# A nanobody against an actinomycete acetyltransferase

An arginine stood out among the alanines and leucines of a helix in the target, [ribosomal protein bS18]-alanine N-acetyltransferase from Actinomycetes. The site also included a strand running from hydrophobic residues into acidic ones. All structures and binding changes described here were computed, not measured.

Target sequence: MRRDDLPGVLALEHALFGGQAWSEAMLRAELDDTANRWYVLVEDEGGLAAYAGLAVLGDEAHVMTIGTAPGRQRQGIGRALLRALLAEAELREVRQTVLEVRVDNAAAIALYESEGFEQVAIRKRYYQPEDVDAAVMIRA

Starting nanobody: QVQLQESGGGLVQAGGSLRLSCAASGNIDSIDYMGWYRQAPGKEREFVAAILGPNMKMYADSVKGRFTISRDNAKNTVYLQMNSLKPEDTAVYYCASLDSDYWGQGTQVTVSS

Backbone model:
Amino acid sequence: MRRDDLPGVLALEHALFGGQAWSEAMLRAELDDTANRWYVLVEDEGGLAAYAGLAVLGDEAHVMTIGTAPGRQRQGIGRALLRALLAEAELREVRQTVLEVRVDNAAAIALYESEGFEQVAIRKRYYQPEDVDAAVMIRA
Amino acid sequence: QVQLQESGGGLVQAGGSLRLSCAASGNIDSIDYMGWYRQAPGKEREFVAAILGPNMKMYADSVKGRFTISRDNAKNTVYLQMNSLKPEDTAVYYCASLDSDYWGQGTQVTVSS
Repeated sequence: MRRDDLPGVLALEHALFGGQAWSEAMLRAELDDTANRWYVLVEDEGGLAAYAGLAVLGDEAHVMTIGTAPGRQRQGIGRALLRALLAEAELREVRQTVLEVRVDNAAAIALYESEGFEQVAIRKRYYQPEDVDAAVMIRA
Repeated sequence: QVQLQESGGGLVQAGGSLRLSCAASGNIDSIDYMGWYRQAPGKEREFVAAILGPNMKMYADSVKGRFTISRDNAKNTVYLQMNSLKPEDTAVYYCASLDSDYWGQGTQVTVSS
């Protein structure tokens, strides 16, 4: 993912996450930290299908985002991207991978559980403005 | 069990082309997510390209527009077409299954100026 990709990524980010969408400034900051960040695109003949991002902070990796285009959901792309991020975390020899997810996102939680993540905490009212709690999930 | 075997590496002049192959064998009924990684001398292994399901492709920024990943499901083989090769592309190239954590033994690619 490069700065030239941001218009398409931001459009998808807003369509998927609305008021919780990452700002352009936040995404630019992520792309500038190439040593500790790994952001990737998935494309097909129709263009941008998905994107994902990983942060590596010491011996811990963080799944920062996984976004799949609305017309491409339920085709296994989210699982494939998650596995690509986990493969990158393995190459970087992290001890565990962490993420936050909305507690009302049962589909994402089920996906993460199927890939070995377990809930370890709740961050109350983490997602704003809807006041939705986050499940903190860890994969060792 | 799945076994991955890379082939097609070699020595090539800068600006040249190579095609790598990764043949999969063994329990082959679920190889949907295949990737290429590379490791240059003195560097960490890095992502190059992946094919996700039948037609979705992912490329590292450094190779996008020069490399093309493809697959032939009848042969259980994934290809990496490498065009406009640069000395910086010199590395051992590894095939990997993203689904199952299987790795090939690697094939050397050397690009001379």

Numbering is sequential along each chain, not by an antibody scheme. That arginine, target Arg83, initially formed a salt bridge with Asp99 in the binder's CDR3 loop. CDR2 lay along the target strand, while the framework met target Trp38 and Leu91.

## Trial 1: M56L

M56L in CDR2 left predicted binding about unchanged. Leucine, also hydrophobic, still touched target Val42 and Ile77, exchanging Ala49 for Asp44. The start remained the running best.

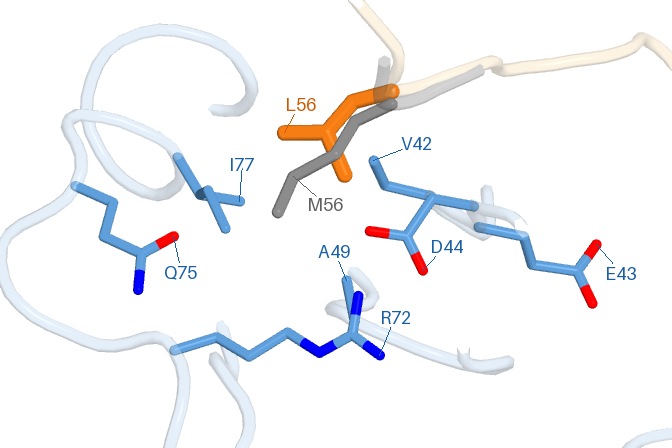
M56L near target Val42, Asp44, Ala49 and Ile77, with the old side chain gray, the new orange and target residues blue. Dashes in these pictures mark polar contacts in a single prediction; only those that persist from model to model count as bonds in the text.

## Trial 2: Y33R, M56L and L98T

Together, Y33R, M56L and L98T were predicted to be harmless, but were not kept. CDR1 residue 33 shifted from target Ala80 to Ala84, and binder Leu56 behaved as before. CDR3 residue 98, already peripheral, now grazed only target Ala87.

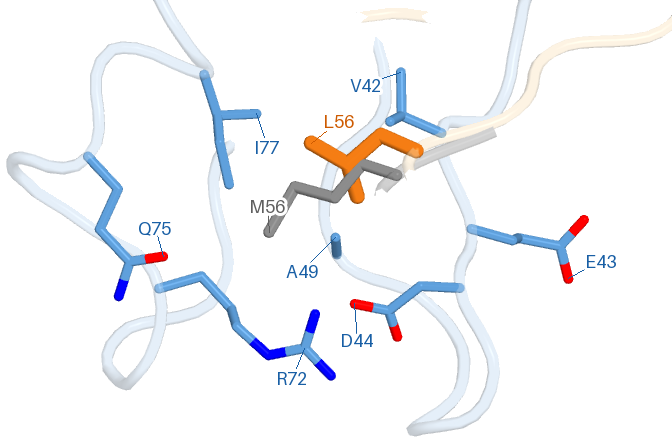
M56L beside target Val42, Asp44 and Ile77.

## Trial 3: N55R and M58F

N55R with M58F, both in CDR2, made predicted binding far weaker. Binder Asn55 had skirted target Glu43 and Asp44, and binder Met58 had rested on target Val40 and Val42. The variant could not be placed reliably, leaving the cause open.

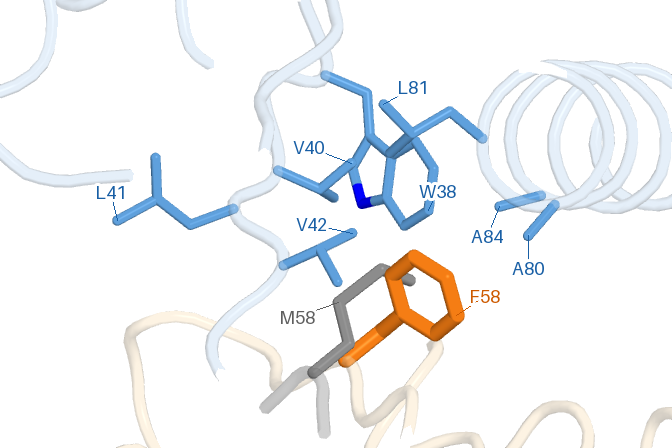
M58F among target Trp38, Val40, Val42 and Leu81.

## Trial 4: S30V

S30V in CDR1 was predicted to be neutral and was dropped. Neither side chain held a lasting target contact, although binder Met58 gained one with target Leu81.

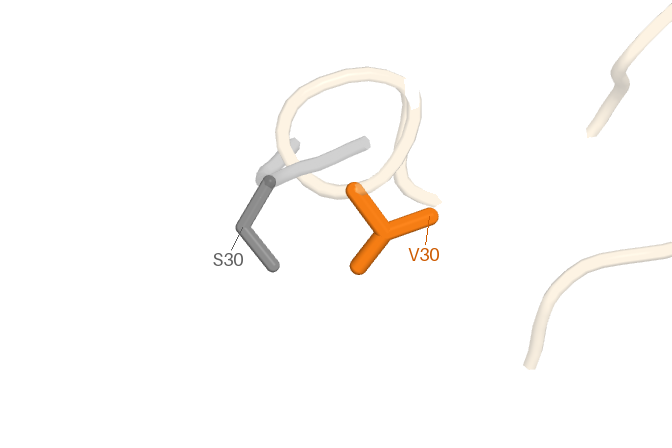
S30V, with no target residue close enough to draw.

## Trial 5: Y33K, N55P and D99Q

With Y33K, N55P and D99Q, the modelled interaction became much weaker. The lysine still met target Ala80 and the proline leaned on target Asp44, but the glutamine lost the salt bridge to target Arg83. That loss, or proline's backbone restraint, may have contributed.

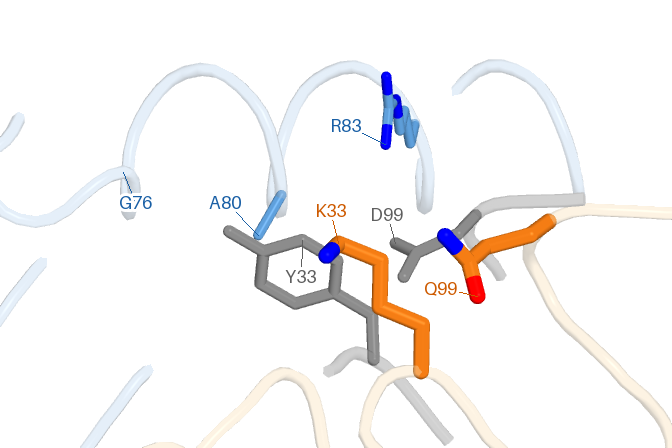
Y33K and D99Q near target Ala80 and Arg83.

## Trial 6: K57R, L98I and D99G

K57R, L98I and D99G improved predicted binding, giving a new running best. CDR2 residue 57 kept its backbone hydrogen bond to target Glu43, and binder Ile98 settled against target Arg83 and Ala84, which leucine had only brushed. Binder Met56 lost target Ala49. Glycine gave up the salt bridge, which was evidently dispensable in this combination.

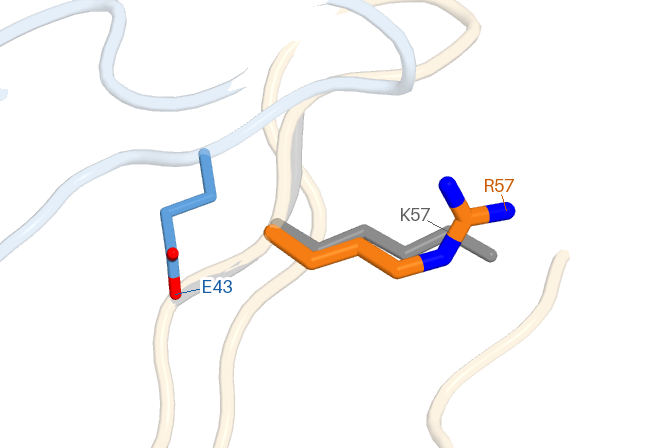
K57R beside target Glu43.

## Trial 7: Y33H, L52A and G99S

Y33H, L52A and G99S together reduced predicted binding. Histidine retained target Ala80, and serine grazed target Glu90 instead of Arg83. In CDR2, alanine kept target Val42 but no longer reached Ala80, a plausible loss of hydrophobic packing.

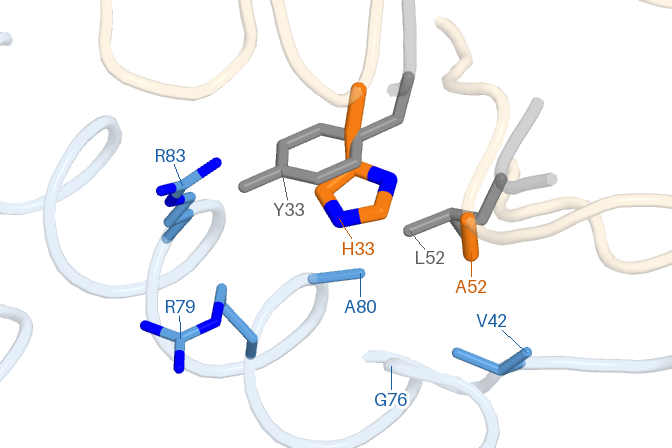
Y33H and L52A near target Val42 and Ala80.

## Trial 8: Y33F and L52I

Y33F and L52I strengthened the modelled interaction, and both were carried forward. Phenylalanine added target Arg79 and Arg83 to tyrosine's contact with Ala80, while isoleucine preserved contacts with target Val42 and Ala80. A closer nonpolar fit may have helped, though neither substitution was tested alone.

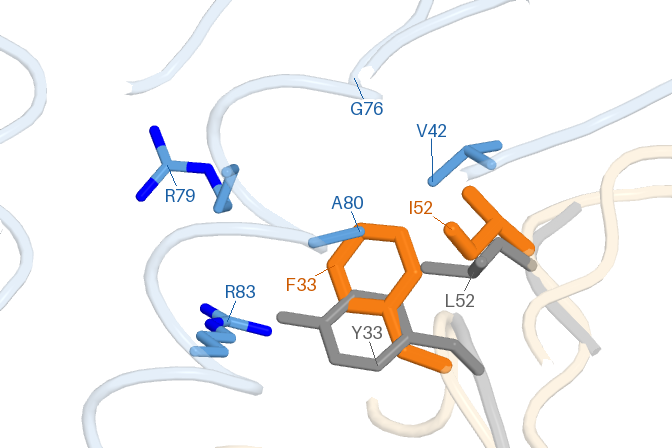
Y33F and L52I with target Val42, Arg79, Ala80 and Arg83.

## Trial 9: G99S

G99S alone was predicted to be harmful. Serine pressed against target Arg83, which glycine had scarcely reached. The added contact did not explain the result; perhaps the loop needed glycine's backbone freedom.

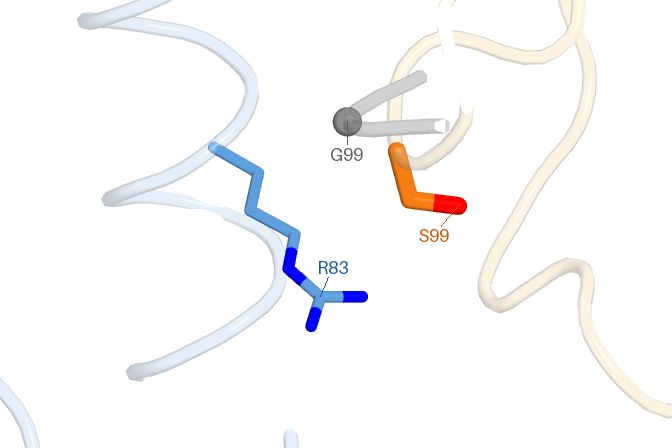
G99S beside target Arg83.

## Trial 10: R57Y and I98Q

After R57Y and I98Q, predicted binding fell sharply. The backbone bond to target Glu43 survived, but polar glutamine loosened isoleucine's contact with target Arg83, and binder Phe33 lost target Ala80. Poorer packing along the helix may have been partly responsible.

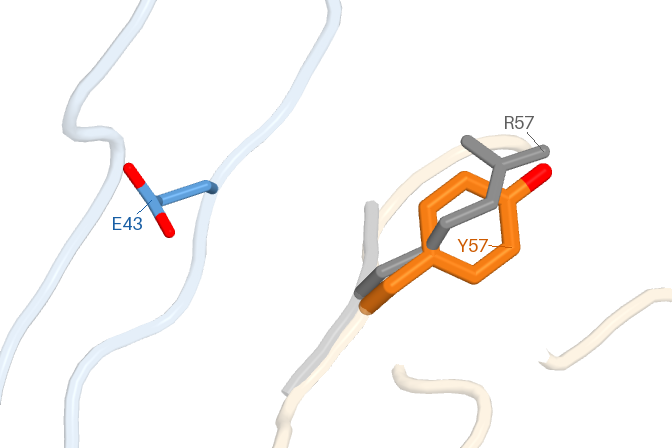
R57Y beside target Glu43.

## Trial 11: F33E

F33E made little difference to predicted binding, so phenylalanine stayed. Glutamate kept target Ala80 and replaced packing on Arg79 and Arg83 with a salt bridge to Arg83. Binder Asn55 also gained a hydrogen bond to target Glu45. The polar gains may have offset the lost ring.

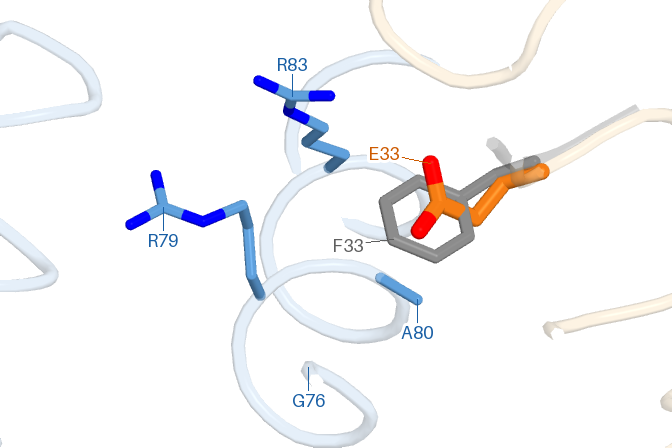
F33E near target Arg79, Ala80 and Arg83.

## Trial 12: I52L, N55G and G99L

I52L, N55G and G99L made the nanobody far less likely to bind, by the model. Binder Leu52 lost target Ala80, and framework Arg45 lost target Leu91, while binder residue 55 stayed peripheral. New contacts from binder Leu99 to target Arg83 and binder Ile98 to target Ala87 apparently did not compensate.

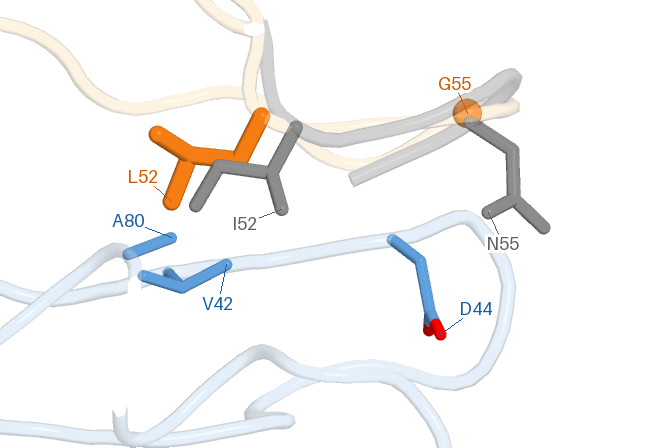
I52L and N55G near target Val42, Asp44 and Ala80.

## Trial 13: D101N

D101N in CDR3 was predicted to be helpful and entered the running best. Aspartate had lain near target Glu90, whereas neutral asparagine made no lasting contact, suggesting relief of charge repulsion. Binder Asn55 also gained a hydrogen bond to target Glu45.

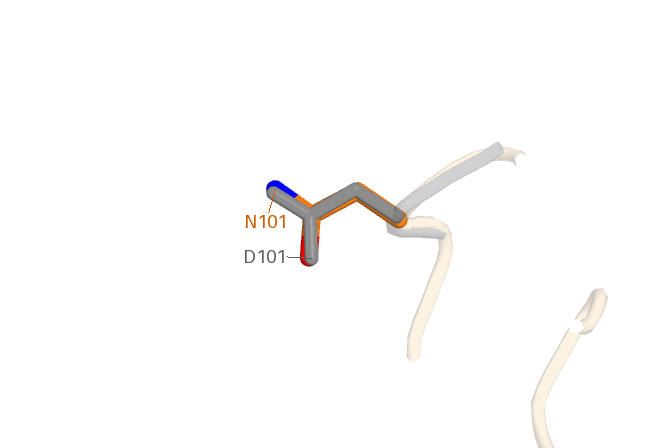
D101N, with no target residue near enough to show.

## Trial 14: I52Y, I98L and G99R

I52Y, I98L and G99R greatly reduced predicted binding. Tyrosine left target Val42 for Gly76, Ile77 and a hydrogen bond to the Gln75 backbone, keeping Ala80; it may have been too large for isoleucine's place. Binder residue 98 remained marginal, and binder Arg99 bonded through its backbone to target Arg83. Binder Phe33 and Asn55 lost target Ala84 and Glu45, respectively.

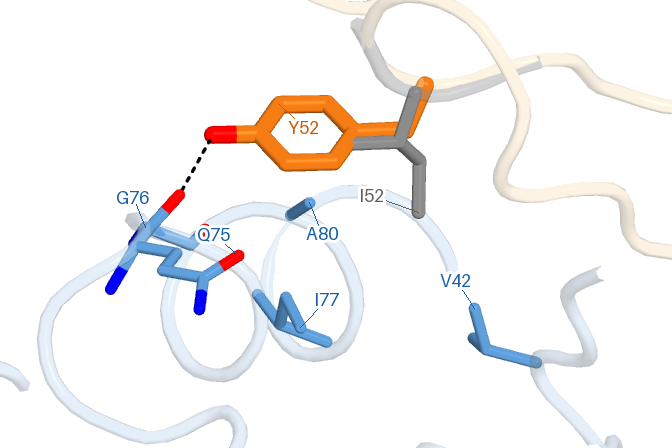
I52Y among target Val42, Gln75, Gly76, Ile77 and Ala80.

## Trial 15: R57Y

With R57Y alone, predicted binding was weaker. The backbone bond to target Glu43 persisted and binder Ile98 gained helix contacts, but binder Phe33 and Asn55 again lost target Ala84 and Glu45. A positive side chain may have better suited this acidic stretch.

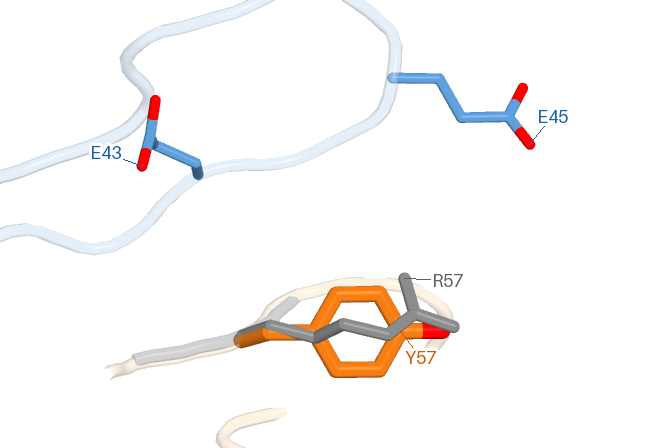
R57Y near target Glu43 and Glu45.

## Trial 16: F33R and N55H

F33R with N55H was predicted to be very harmful. Phenylalanine had covered target Ala80 and Ala84, and asparagine had bonded to target Glu45. No dependable complex emerged to show what replaced these contacts.

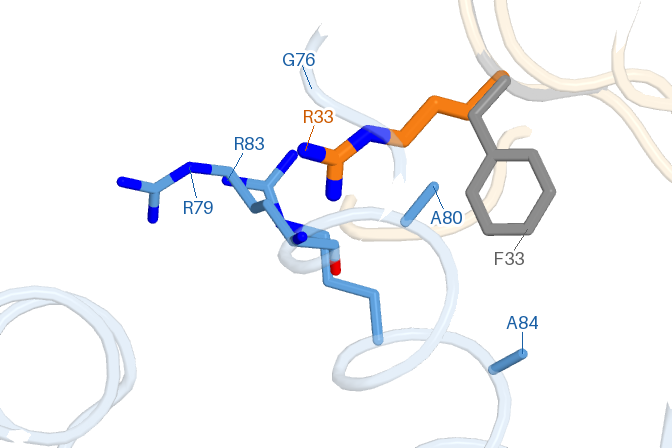
F33R, laid onto the earlier design's pose, near target Arg79, Ala80, Arg83 and Ala84.

## Trial 17: N55R and R57N

N55R and R57N weakened the modelled interaction. The backbone bond to target Glu43 held, the hydrogen bond to target Glu45 became a salt bridge, and binder Asp32 paired with target Arg83. Despite these and other gains, binder Phe33 and Met58 lost target Ala84 and Leu81, respectively, which may have mattered more.

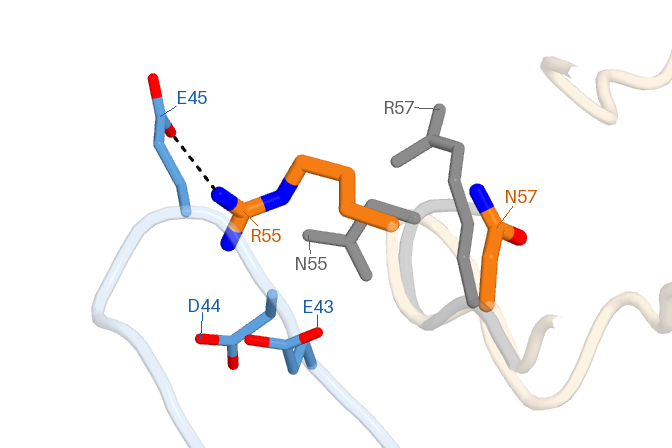
R57N and N55R beside target Glu43, Asp44 and Glu45.

## Trial 18: G99E

G99E left predicted binding far weaker. Unlike glycine, glutamate lay against target Arg83 and formed a salt bridge. However, binder Asn55, Met58 and Lys64 lost target Glu45, Leu81 and Asp5, respectively, suggesting that the local gain disturbed the wider fit.

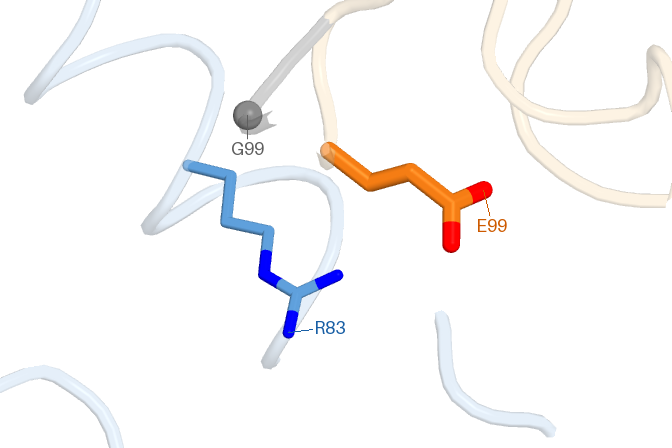
G99E beside target Arg83.

## The final design

The overall best came from trial 13 and carried Y33F, L52I, K57R, L98I, D99G and D101N. Its predicted binding was far stronger than the start's, and its interface was modelled with confidence.

Final sequence: QVQLQESGGGLVQAGGSLRLSCAASGNIDSIDFMGWYRQAPGKEREFVAAIIGPNMRMYADSVKGRFTISRDNAKNTVYLQMNSLKPEDTAVYYCASIGSNYWGQGTQVTVSS

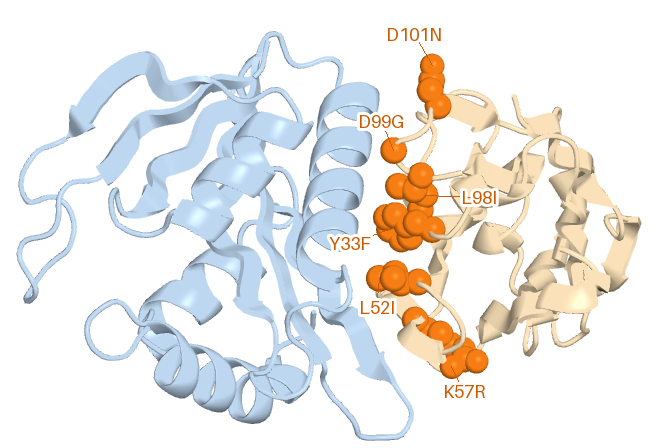
The final complex, with the target pale blue, the binder pale orange and side chains that differ from the start as orange spheres.

## What this target wanted from a binder

The predictions favored a hydrophobic center, with binder Ile52, Met56 and Met58 around target Val42, and binder Phe33 on target Ala80 and Ala84. Leucine was tolerated at binder position 56, and glutamate at 33. In the framework, Phe47 covered target Trp38, while Tyr37 and Arg45 met target Leu91.

Polar contacts completed the interface. Binder Arg57 paired its backbone with target Glu43 and fared better than tyrosine. Binder Lys64 bridged target Asp5 and Glu43, and binder Asp61 held target Met1 and Arg2. Binder Asn55 bonded to target Glu45; every variant replacing it fared worse, though none isolated the change.

In CDR3, the predictions favored glycine at 99 and neutral asparagine at 101, with isoleucine at 98 supported only in combination. They argued against an acid near target Glu90, and against enlarging binder Gly99 to reach target Arg83, even for a salt bridge.